Antibody Fv substitutions against an RCK C-terminal domain-containing protein

The target is an RCK C-terminal domain-containing protein from Actinomycetes: MKSGRRIGVVAHRDGDIDLIVSKLEDPDACAAQVALTTDEAAVLANLLGAPQLVSRLNDDHRDMPGITTRQLPISDDSPYSGRTLGETQMRTRTKVSIVAVMRAGQLSPSPGPDFTFTAGDLLVVVGTPDGLDAAAKILTHG

The starting Fv, numbered sequentially along each chain, is: VH: QVQLQQSGAELMKPGASVKISCKATGYDVAKYQMAWVKQRPGHGLEWIGEIVAEFDLINYNEKFKGKATFTADTSSNTAYMQLSSLTSEDSAVYYCARGGDRDSGMEYWGQGTTLTVSS VL: DIQMTQTTSSLSASLGDRVTISCRASQDINKNLNWYQQKPDGTVKLLIYYASYLLSGVPSRFSGSGSGTDYSLTISNLEQEDIATYFCQQDHSLSDTFGGGTKLEIK

Here is the predicted structure of the unmutated complex.
Amino acid sequence: MKSGRRIGVVAHRDGDIDLIVSKLEDPDACAAQVALTTDEAAVLANLLGAPQLVSRLNDDHRDMPGITTRQLPISDDSPYSGRTLGETQMRTRTKVSIVAVMRAGQLSPSPGPDFTFTAGDLLVVVGTPDGLDAAAKILTHG
Amino acid sequence: QVQLQQSGAELMKPGASVKISCKATGYDVAKYQMAWVKQRPGHGLEWIGEIVAEFDLINYNEKFKGKATFTADTSSNTAYMQLSSLTSEDSAVYYCARGGDRDSGMEYWGQGTTLTVSS
Amino acid sequence: DIQMTQTTSSLSASLGDRVTISCRASQDINKNLNWYQQKPDGTVKLLIYYASYLLSGVPSRFSGSGSGTDYSLTISNLEQEDIATYFCQQDHSLSDTFGGGTKLEIK
Repeated sequence: MKSGRRIGVVAHRDGDIDLIVSKLEDPDACAAQVALTTDEAAVLANLLGAPQLVSRLNDDHRDMPGITTRQLPISDDSPYSGRTLGETQMRTRTKVSIVAVMRAGQLSPSPGPDFTFTAGDLLVVVGTPDGLDAAAKILTHG
Repeated sequence: QVQLQQSGAELMKPGASVKISCKATGYDVAKYQMAWVKQRPGHGLEWIGEIVAEFDLINYNEKFKGKATFTADTSSNTAYMQLSSLTSEDSAVYYCARGGDRDSGMEYWGQGTTLTVSS
Repeated sequence: DIQMTQTTSSLSASLGDRVTISCRASQDINKNLNWYQQKPDGTVKLLIYYASYLLSGVPSRFSGSGSGTDYSLTISNLEQEDIATYFCQQDHSLSDTFGGGTKLEIK
């Protein structure tokens, strides 16, 4: 850690995970311990990984004015949880592209129309700001 | 049951404007991409641009900015393309096409509208 | 704009032949590539989307393949109704582009 803190991860056999952060003034002393379920750890992995991917994609699109990259979640109550990428009709309705899916910290690049979403998925999407706003509405409301 | 029916052939003089219609049946014209495509005799297909009226999303091919204007009328379920300041280069067949049900490609095409611009 | 190149503008083949039509993009388009058939009467049909997915109702003798910049359409067991011009099209960018087309004729 640049701050001088230590971060540790303890994986238990039952699937639970503890996230441990040391005190700044004493790296051997625990400042915080957060117990995470397997599902909570998967969401955290997506949150940590997706911004770096978005930043790299935005750098790659520097020469394409009006195009940006966002991350859009599949929530538990999304109409597309359990449905395929093609069923969103995302290109047809908003002209945005889903270029990757982050699931439990793992990247699925260039997903095809048959890729099936699950709750907790973090979609990496590319398009105009207005198109991305429309995409967010579709993923929430259908 | 998605069908696109375009307006009939047009004979126009240079400098005029024309409005080509694309009437949709089987779906709400505002909810899906409607693309417009140009084909001159002996040439390939050329994308003019697209509209998604529900979200006010309009993209033009740079070559057609100022030439083409897209609108949609939800009450008649009809998309329109207006071409202005016509020249002989605008003589072509024009197609409307809707994006596909599987979110890729232009699956549904109109029959084409022939535009002839002559003095 | 992404340039789409179909180097073969015209192709002649016999009934029953297997033909392959090529399409090259000027940059990686991540399989965002579609194939269209235009009959002599002007009718346009989508055949293949996302490089390799066959549209419902399109005969199984049509197939698509490719990735990155290089894509192809294959027609096996060529039939008379396959006389048409075939276009590739990318929808990777906001500004779609078509290839120049490949006219298929039966000897």

All structures and effects are computed rather than measured, with each outcome drawn from a comparison of predicted interfaces.

Design 1 applies heavy-chain p.Asp101Asn and p.Asp103Gly to the starting Fv, the initial reference. The Asp101 backbone hydrogen-bonds to target Gln89, and Asp103 to the backbone of target Met90, Arg91 and Thr92. For binding, the pair is predicted to be strongly detrimental. No reliable pose emerges, possibly because glycine cannot supply the Asp103 bonds.

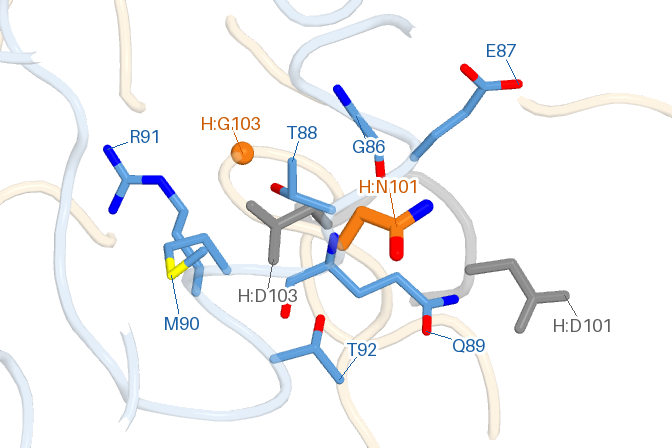
Heavy-chain p.Asp101Asn and p.Asp103Gly overlaid on the reference pose near target Gly86 to Thr92, with old side chains gray, new ones orange and target residues blue. Dashes in these pictures mark polar contacts in a single prediction; the text follows the consensus of the predictions, so the two can differ.

Design 2 combines heavy-chain p.Leu57Pro and light-chain p.Asp91Trp. Leu57 rests against target Thr94, Asp130 and Gly131; the Asp91 backbone bonds to target Arg91. No effect on affinity is expected. Proline makes little contact and the heavy-chain Glu54 salt bridge to target Arg93 disappears, but tryptophan keeps the backbone bond and adds packing against Arg91, which may compensate. The reference stands.

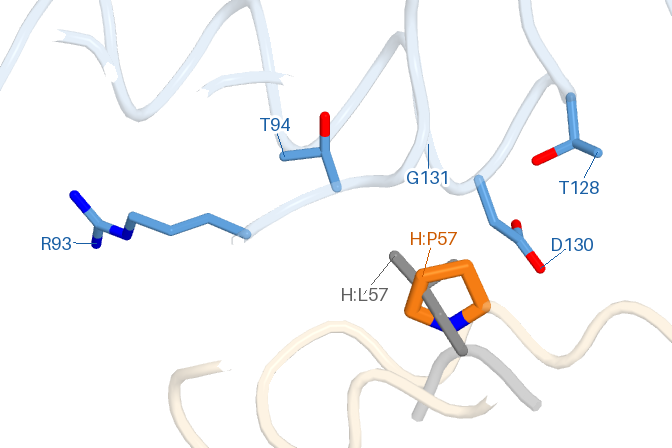
Heavy-chain p.Leu57Pro near target Thr94, Asp130 and Gly131.

Design 3 introduces heavy-chain p.Gln33Met and light-chain p.Leu55Ile. Gln33 meets target Thr92 through packing and a backbone hydrogen bond; Leu55 has no persistent contact. With both substitutions present, the binder's hold is predicted to tighten, and this becomes the reference. Both positions behave as before, so the contacts leave the gain unexplained.

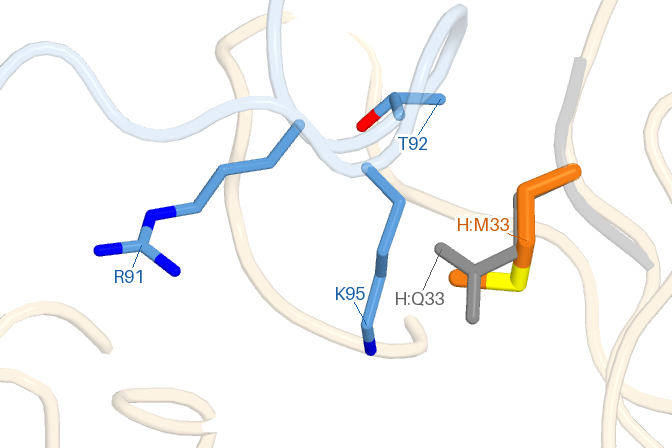
Heavy-chain p.Gln33Met near target Arg91, Thr92 and Lys95.

Design 4 carries heavy-chain p.Arg102Ile and light-chain p.Tyr49Asn. Arg102 grazes target Thr84, Gly86 and Glu87, while framework Tyr49 lies against target Pro113. For binding, the pair is computed to be detrimental. Both new residues make only faint contact. Losing ring packing against the proline is a plausible cost.

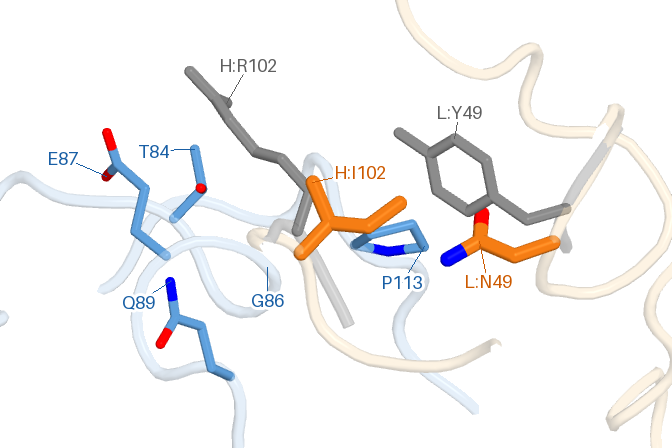
Heavy-chain p.Arg102Ile and light-chain p.Tyr49Asn near target Gly86, Gln89 and Pro113.

Design 5 pairs heavy-chain p.Arg102Gly with light-chain p.Ser93Gly, replacing the same arginine and a serine that brushes target Lys95. The predicted effect on affinity is beneficial, making this the reference. The glycines touch little, but heavy-chain Phe55 and Asp103 gain packing against target Lys137 and Gly86, respectively, as does light-chain Asn32 against target Arg91. More flexible loops may let the interface settle.

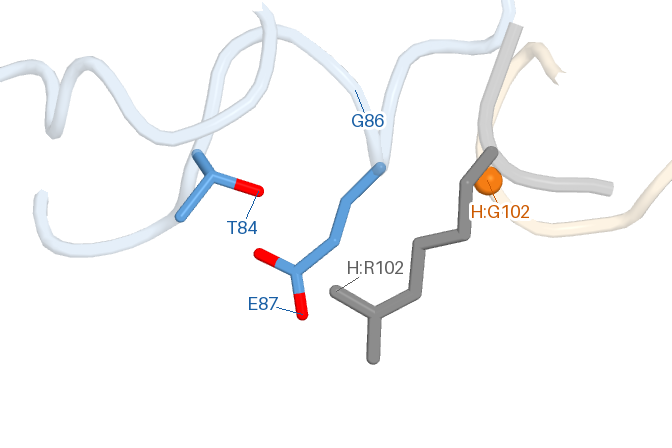
Heavy-chain p.Arg102Gly near target Thr84, Gly86 and Glu87.

Design 6 makes heavy-chain p.Asp101Tyr and p.Gly102Arg, where both residues now skim the target around Gly86. With these present, the modelled hold loosens greatly. The new side chains hardly engage, and heavy-chain Asp103 loses a hydrogen bond to target Thr92 while gaining one to Met90. Added bulk may displace the loop.

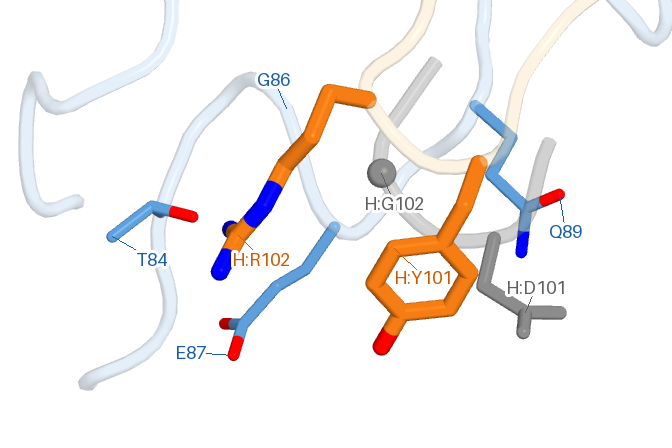
Heavy-chain p.Asp101Tyr and p.Gly102Arg near target Gly86, Glu87 and Gln89.

Design 7 introduces heavy-chain p.Phe55Pro and p.Gly105Thr. Phe55 covers target helix residues Ala134, Lys137 and Ile138; Gly105 grazes target Thr92. For binding, the pair is predicted to be strongly detrimental. Proline reaches only Ala134, threonine brushes target Arg91, and the heavy-chain Glu54 salt bridge is lost. Reduced hydrophobic cover of the helix probably contributes.

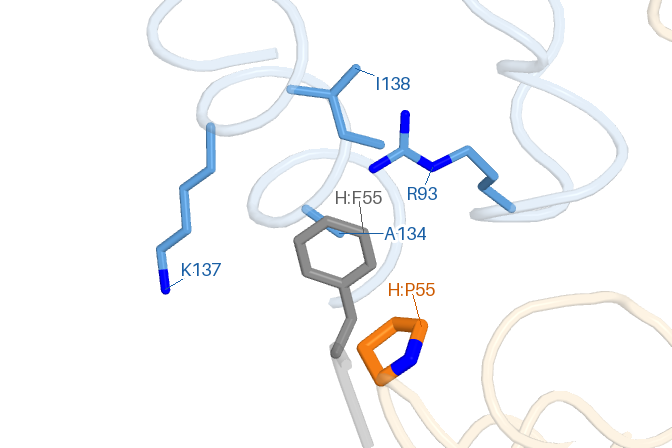
Heavy-chain p.Phe55Pro near target Ala134, Lys137 and Ile138.

Design 8 carries heavy-chain p.Asp101His and p.Asp103Thr. Asp101 makes only glancing contacts, whereas Asp103 bonds to the backbone of target Arg91 and Thr92. The expected effect on affinity is strongly detrimental. Histidine gains a hydrogen bond to target Gln89, but threonine merely grazes Thr92, suggesting that a hydroxyl cannot replace the carboxylate's several bonds.

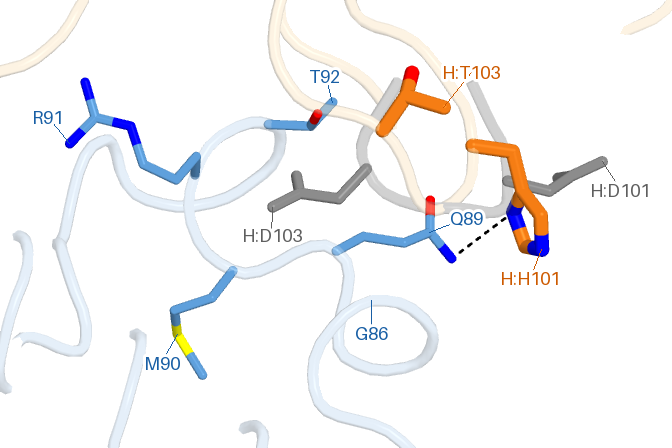
Heavy-chain p.Asp101His and p.Asp103Thr near target Gln89, Arg91 and Thr92.

Design 9 combines heavy-chain p.Asp103Phe, at that same aspartate, with light-chain p.Leu94Arg, where leucine contacts target Ile67 and Thr128. With both present, the hold is predicted to loosen greatly. The complex cannot be modelled with confidence. Plausibly, phenylalanine forfeits the hydrogen bonds while arginine brings charge to a partly nonpolar patch.

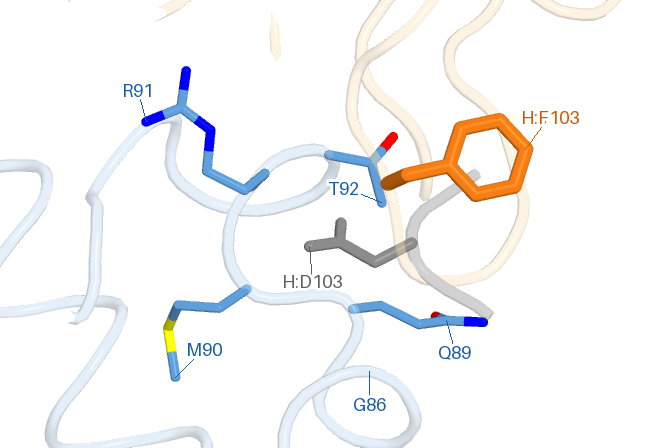
Heavy-chain p.Asp103Phe near target Gly86, Arg91 and Thr92.

Design 10 makes heavy-chain p.Gly100Ala and light-chain p.Asp91Arg. Gly100 skims target Gln89, and the Asp91 backbone bonds to target Arg91. For binding, the pair is computed to be detrimental. Both contacts persist, but the new arginine sits near target Lys95. Repulsion would fit the earlier tolerance of uncharged tryptophan here.

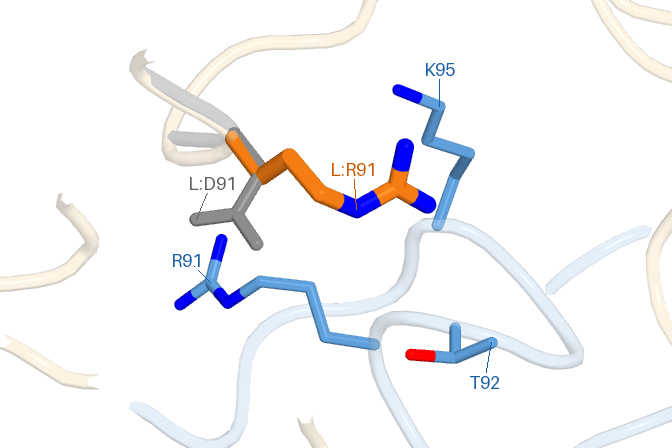
Light-chain p.Asp91Arg near target Arg91, Thr92 and Lys95.

Design 11 introduces heavy-chain p.Tyr32Ile, p.Leu57Ser and p.Gly105Ala. Tyr32 rests against target Gln89, Leu57 against target Thr94, Asp130 and Gly131, and Gly105 grazes target Thr92. The predicted effect on affinity is detrimental. Isoleucine touches lightly, and serine and alanine make no lasting contact. Lost packing may add up, although design 2 tolerates losing Leu57.

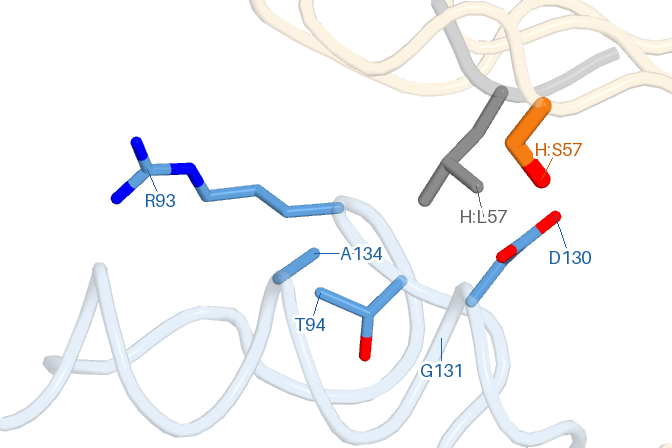
Heavy-chain p.Leu57Ser near target Thr94, Asp130 and Gly131.

Design 12 pairs heavy-chain p.Gly100Lys with light-chain p.Asn32Leu. Gly100 lies near target Gln89, and Asn32 packs and hydrogen-bonds with target Arg91. With both substitutions present, the modelled hold loosens greatly. Leucine keeps only the packing, lysine brushes target Thr92, and heavy-chain Asp103 loses some packing. The missing bond and loop crowding could both contribute.

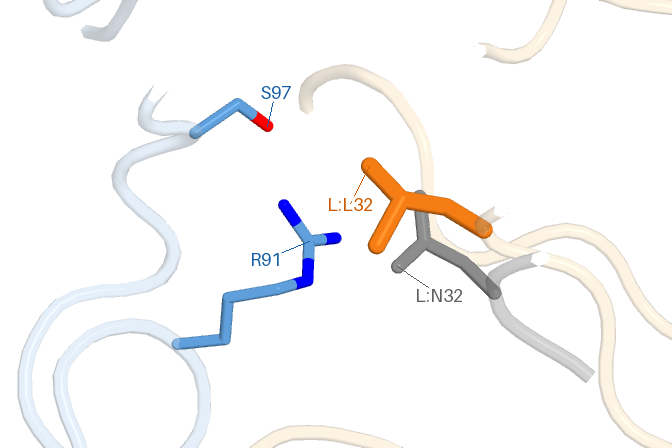
Light-chain p.Asn32Leu near target Arg91 and Ser97.

Design 13 combines heavy-chain p.Glu54Asp with light-chain p.Asn30Asp and p.Tyr50Val. Glu54 pairs with target Arg93, Asn30 bonds to target Ser110, and Tyr50 covers target Gly112 and Pro113. For binding, the set is predicted to be detrimental. Asp30 keeps its bond, but Asp54 loses the salt bridge and valine reaches only Pro113. The shorter side chains probably lack reach.

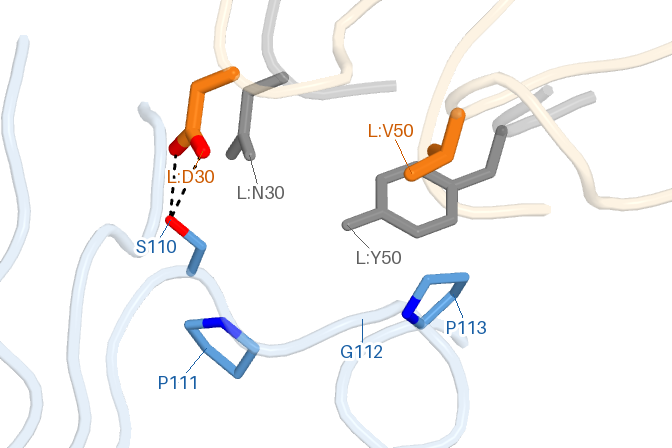
Light-chain p.Asn30Asp and p.Tyr50Val near target Ser110 to Pro113.

Design 14 carries heavy-chain p.Gly105Leu with light-chain p.Tyr50Phe and p.Tyr53Phe. Gly105 grazes target Thr92; the tyrosines cover target Gly112 to Asp114, with Tyr53 hydrogen-bonded to Asp114. The expected effect on affinity is detrimental. Both rings still pack, but that bond disappears. Leucine meets target Arg91 and Lys95, while heavy-chain Asp103 loses a bond to Thr92. The polar losses may outweigh the added packing.

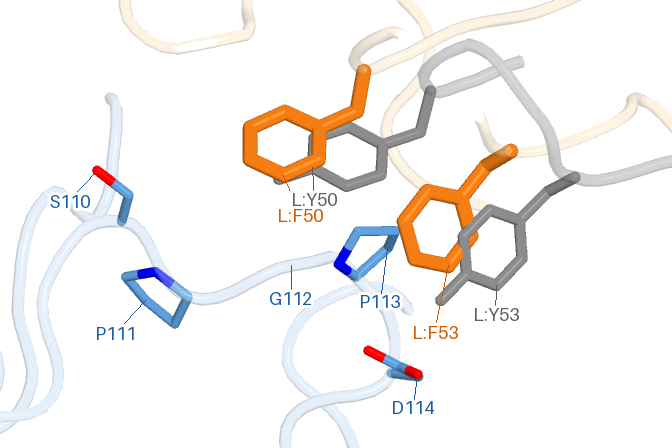
Light-chain p.Tyr50Phe and p.Tyr53Phe near target Pro111 to Asp114.

Design 15 makes heavy-chain p.Glu54Gln and p.Gly100Leu, replacing the partner of target Arg93 and the glycine beside target Gln89. With both present, the hold is predicted to loosen greatly. No dependable pose is available, so lost charge pairing and loop crowding remain conjectures.

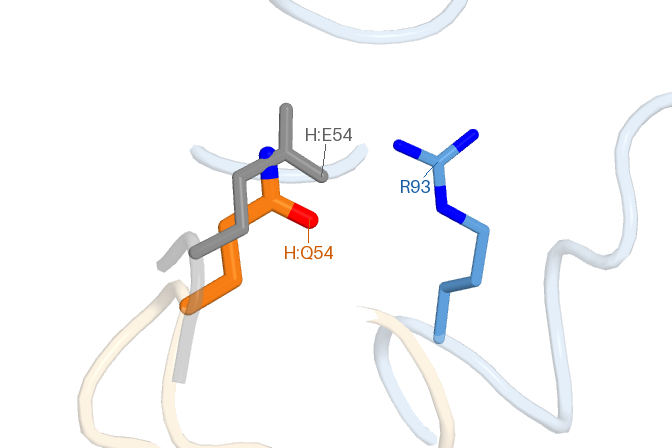
Heavy-chain p.Glu54Gln near target Arg93.

Design 16 introduces heavy-chain p.Tyr32Phe, p.Glu50Gln and p.Asn59His. Tyr32 contacts target Gln89; Glu50 forms a salt bridge with target Lys95, which Asn59 only brushes. For binding, the set is predicted to be beneficial, and it becomes the reference. Phenylalanine retains the Gln89 contact, glutamine bonds to the target Thr92 backbone, and both glutamine and histidine lie against Lys95. These contacts, with a new bond from the light-chain Gly93 backbone to Lys95, may outweigh the lost salt bridge.

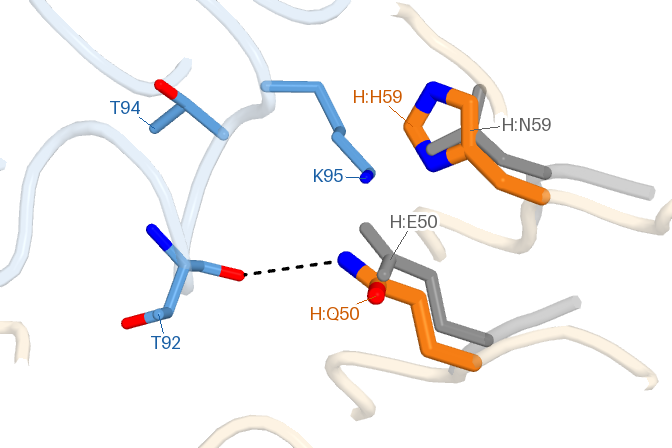
Heavy-chain p.Glu50Gln and p.Asn59His near target Thr92, Thr94 and Lys95.

Design 16, which also carries the substitutions of designs 3 and 5, is the best overall and is predicted to bind far better than the start: VH: QVQLQQSGAELMKPGASVKISCKATGYDVAKFMMAWVKQRPGHGLEWIGQIVAEFDLIHYNEKFKGKATFTADTSSNTAYMQLSSLTSEDSAVYYCARGGDGDSGMEYWGQGTTLTVSS VL: DIQMTQTTSSLSASLGDRVTISCRASQDINKNLNWYQQKPDGTVKLLIYYASYLISGVPSRFSGSGSGTDYSLTISNLEQEDIATYFCQQDHGLSDTFGGGTKLEIK

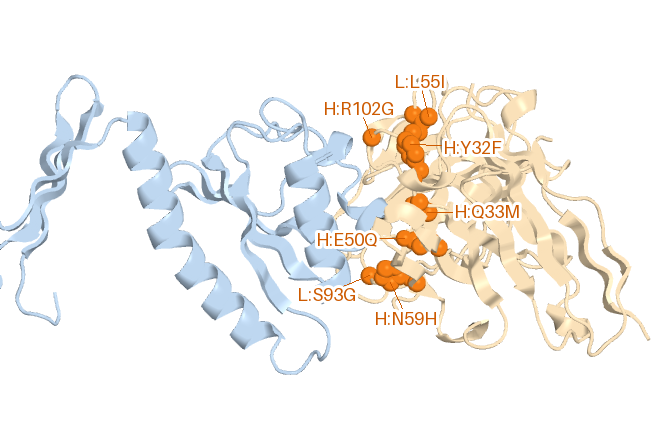
The final complex, with the target pale blue, the binder pale orange and substituted side chains as orange spheres.

The predictions favor a polar network around target Arg91 and Thr92, built on an aspartate at heavy-chain 103 and a hydrogen-bonding asparagine at light-chain 32. Target Lys95 is best served by heavy-chain Trp47, Gln50 and His59 packing around it while light-chain Asp96 supplies the countercharge. At the flanks, the favored residues are a long acid at heavy-chain 54 for target Arg93, an aromatic ring at heavy-chain 55 for target Ala134, Lys137 and Ile138, and light-chain tyrosines around target Pro113 and Asp114.

The predictions also favor glycine at heavy-chain 100, 102 and 105. They disfavor replacing heavy-chain Asp101 or Asp103, trimming the contacting rings, and placing positive charge at light-chain 91 or 94. Because every design changes several residues, each single-position preference remains an inference.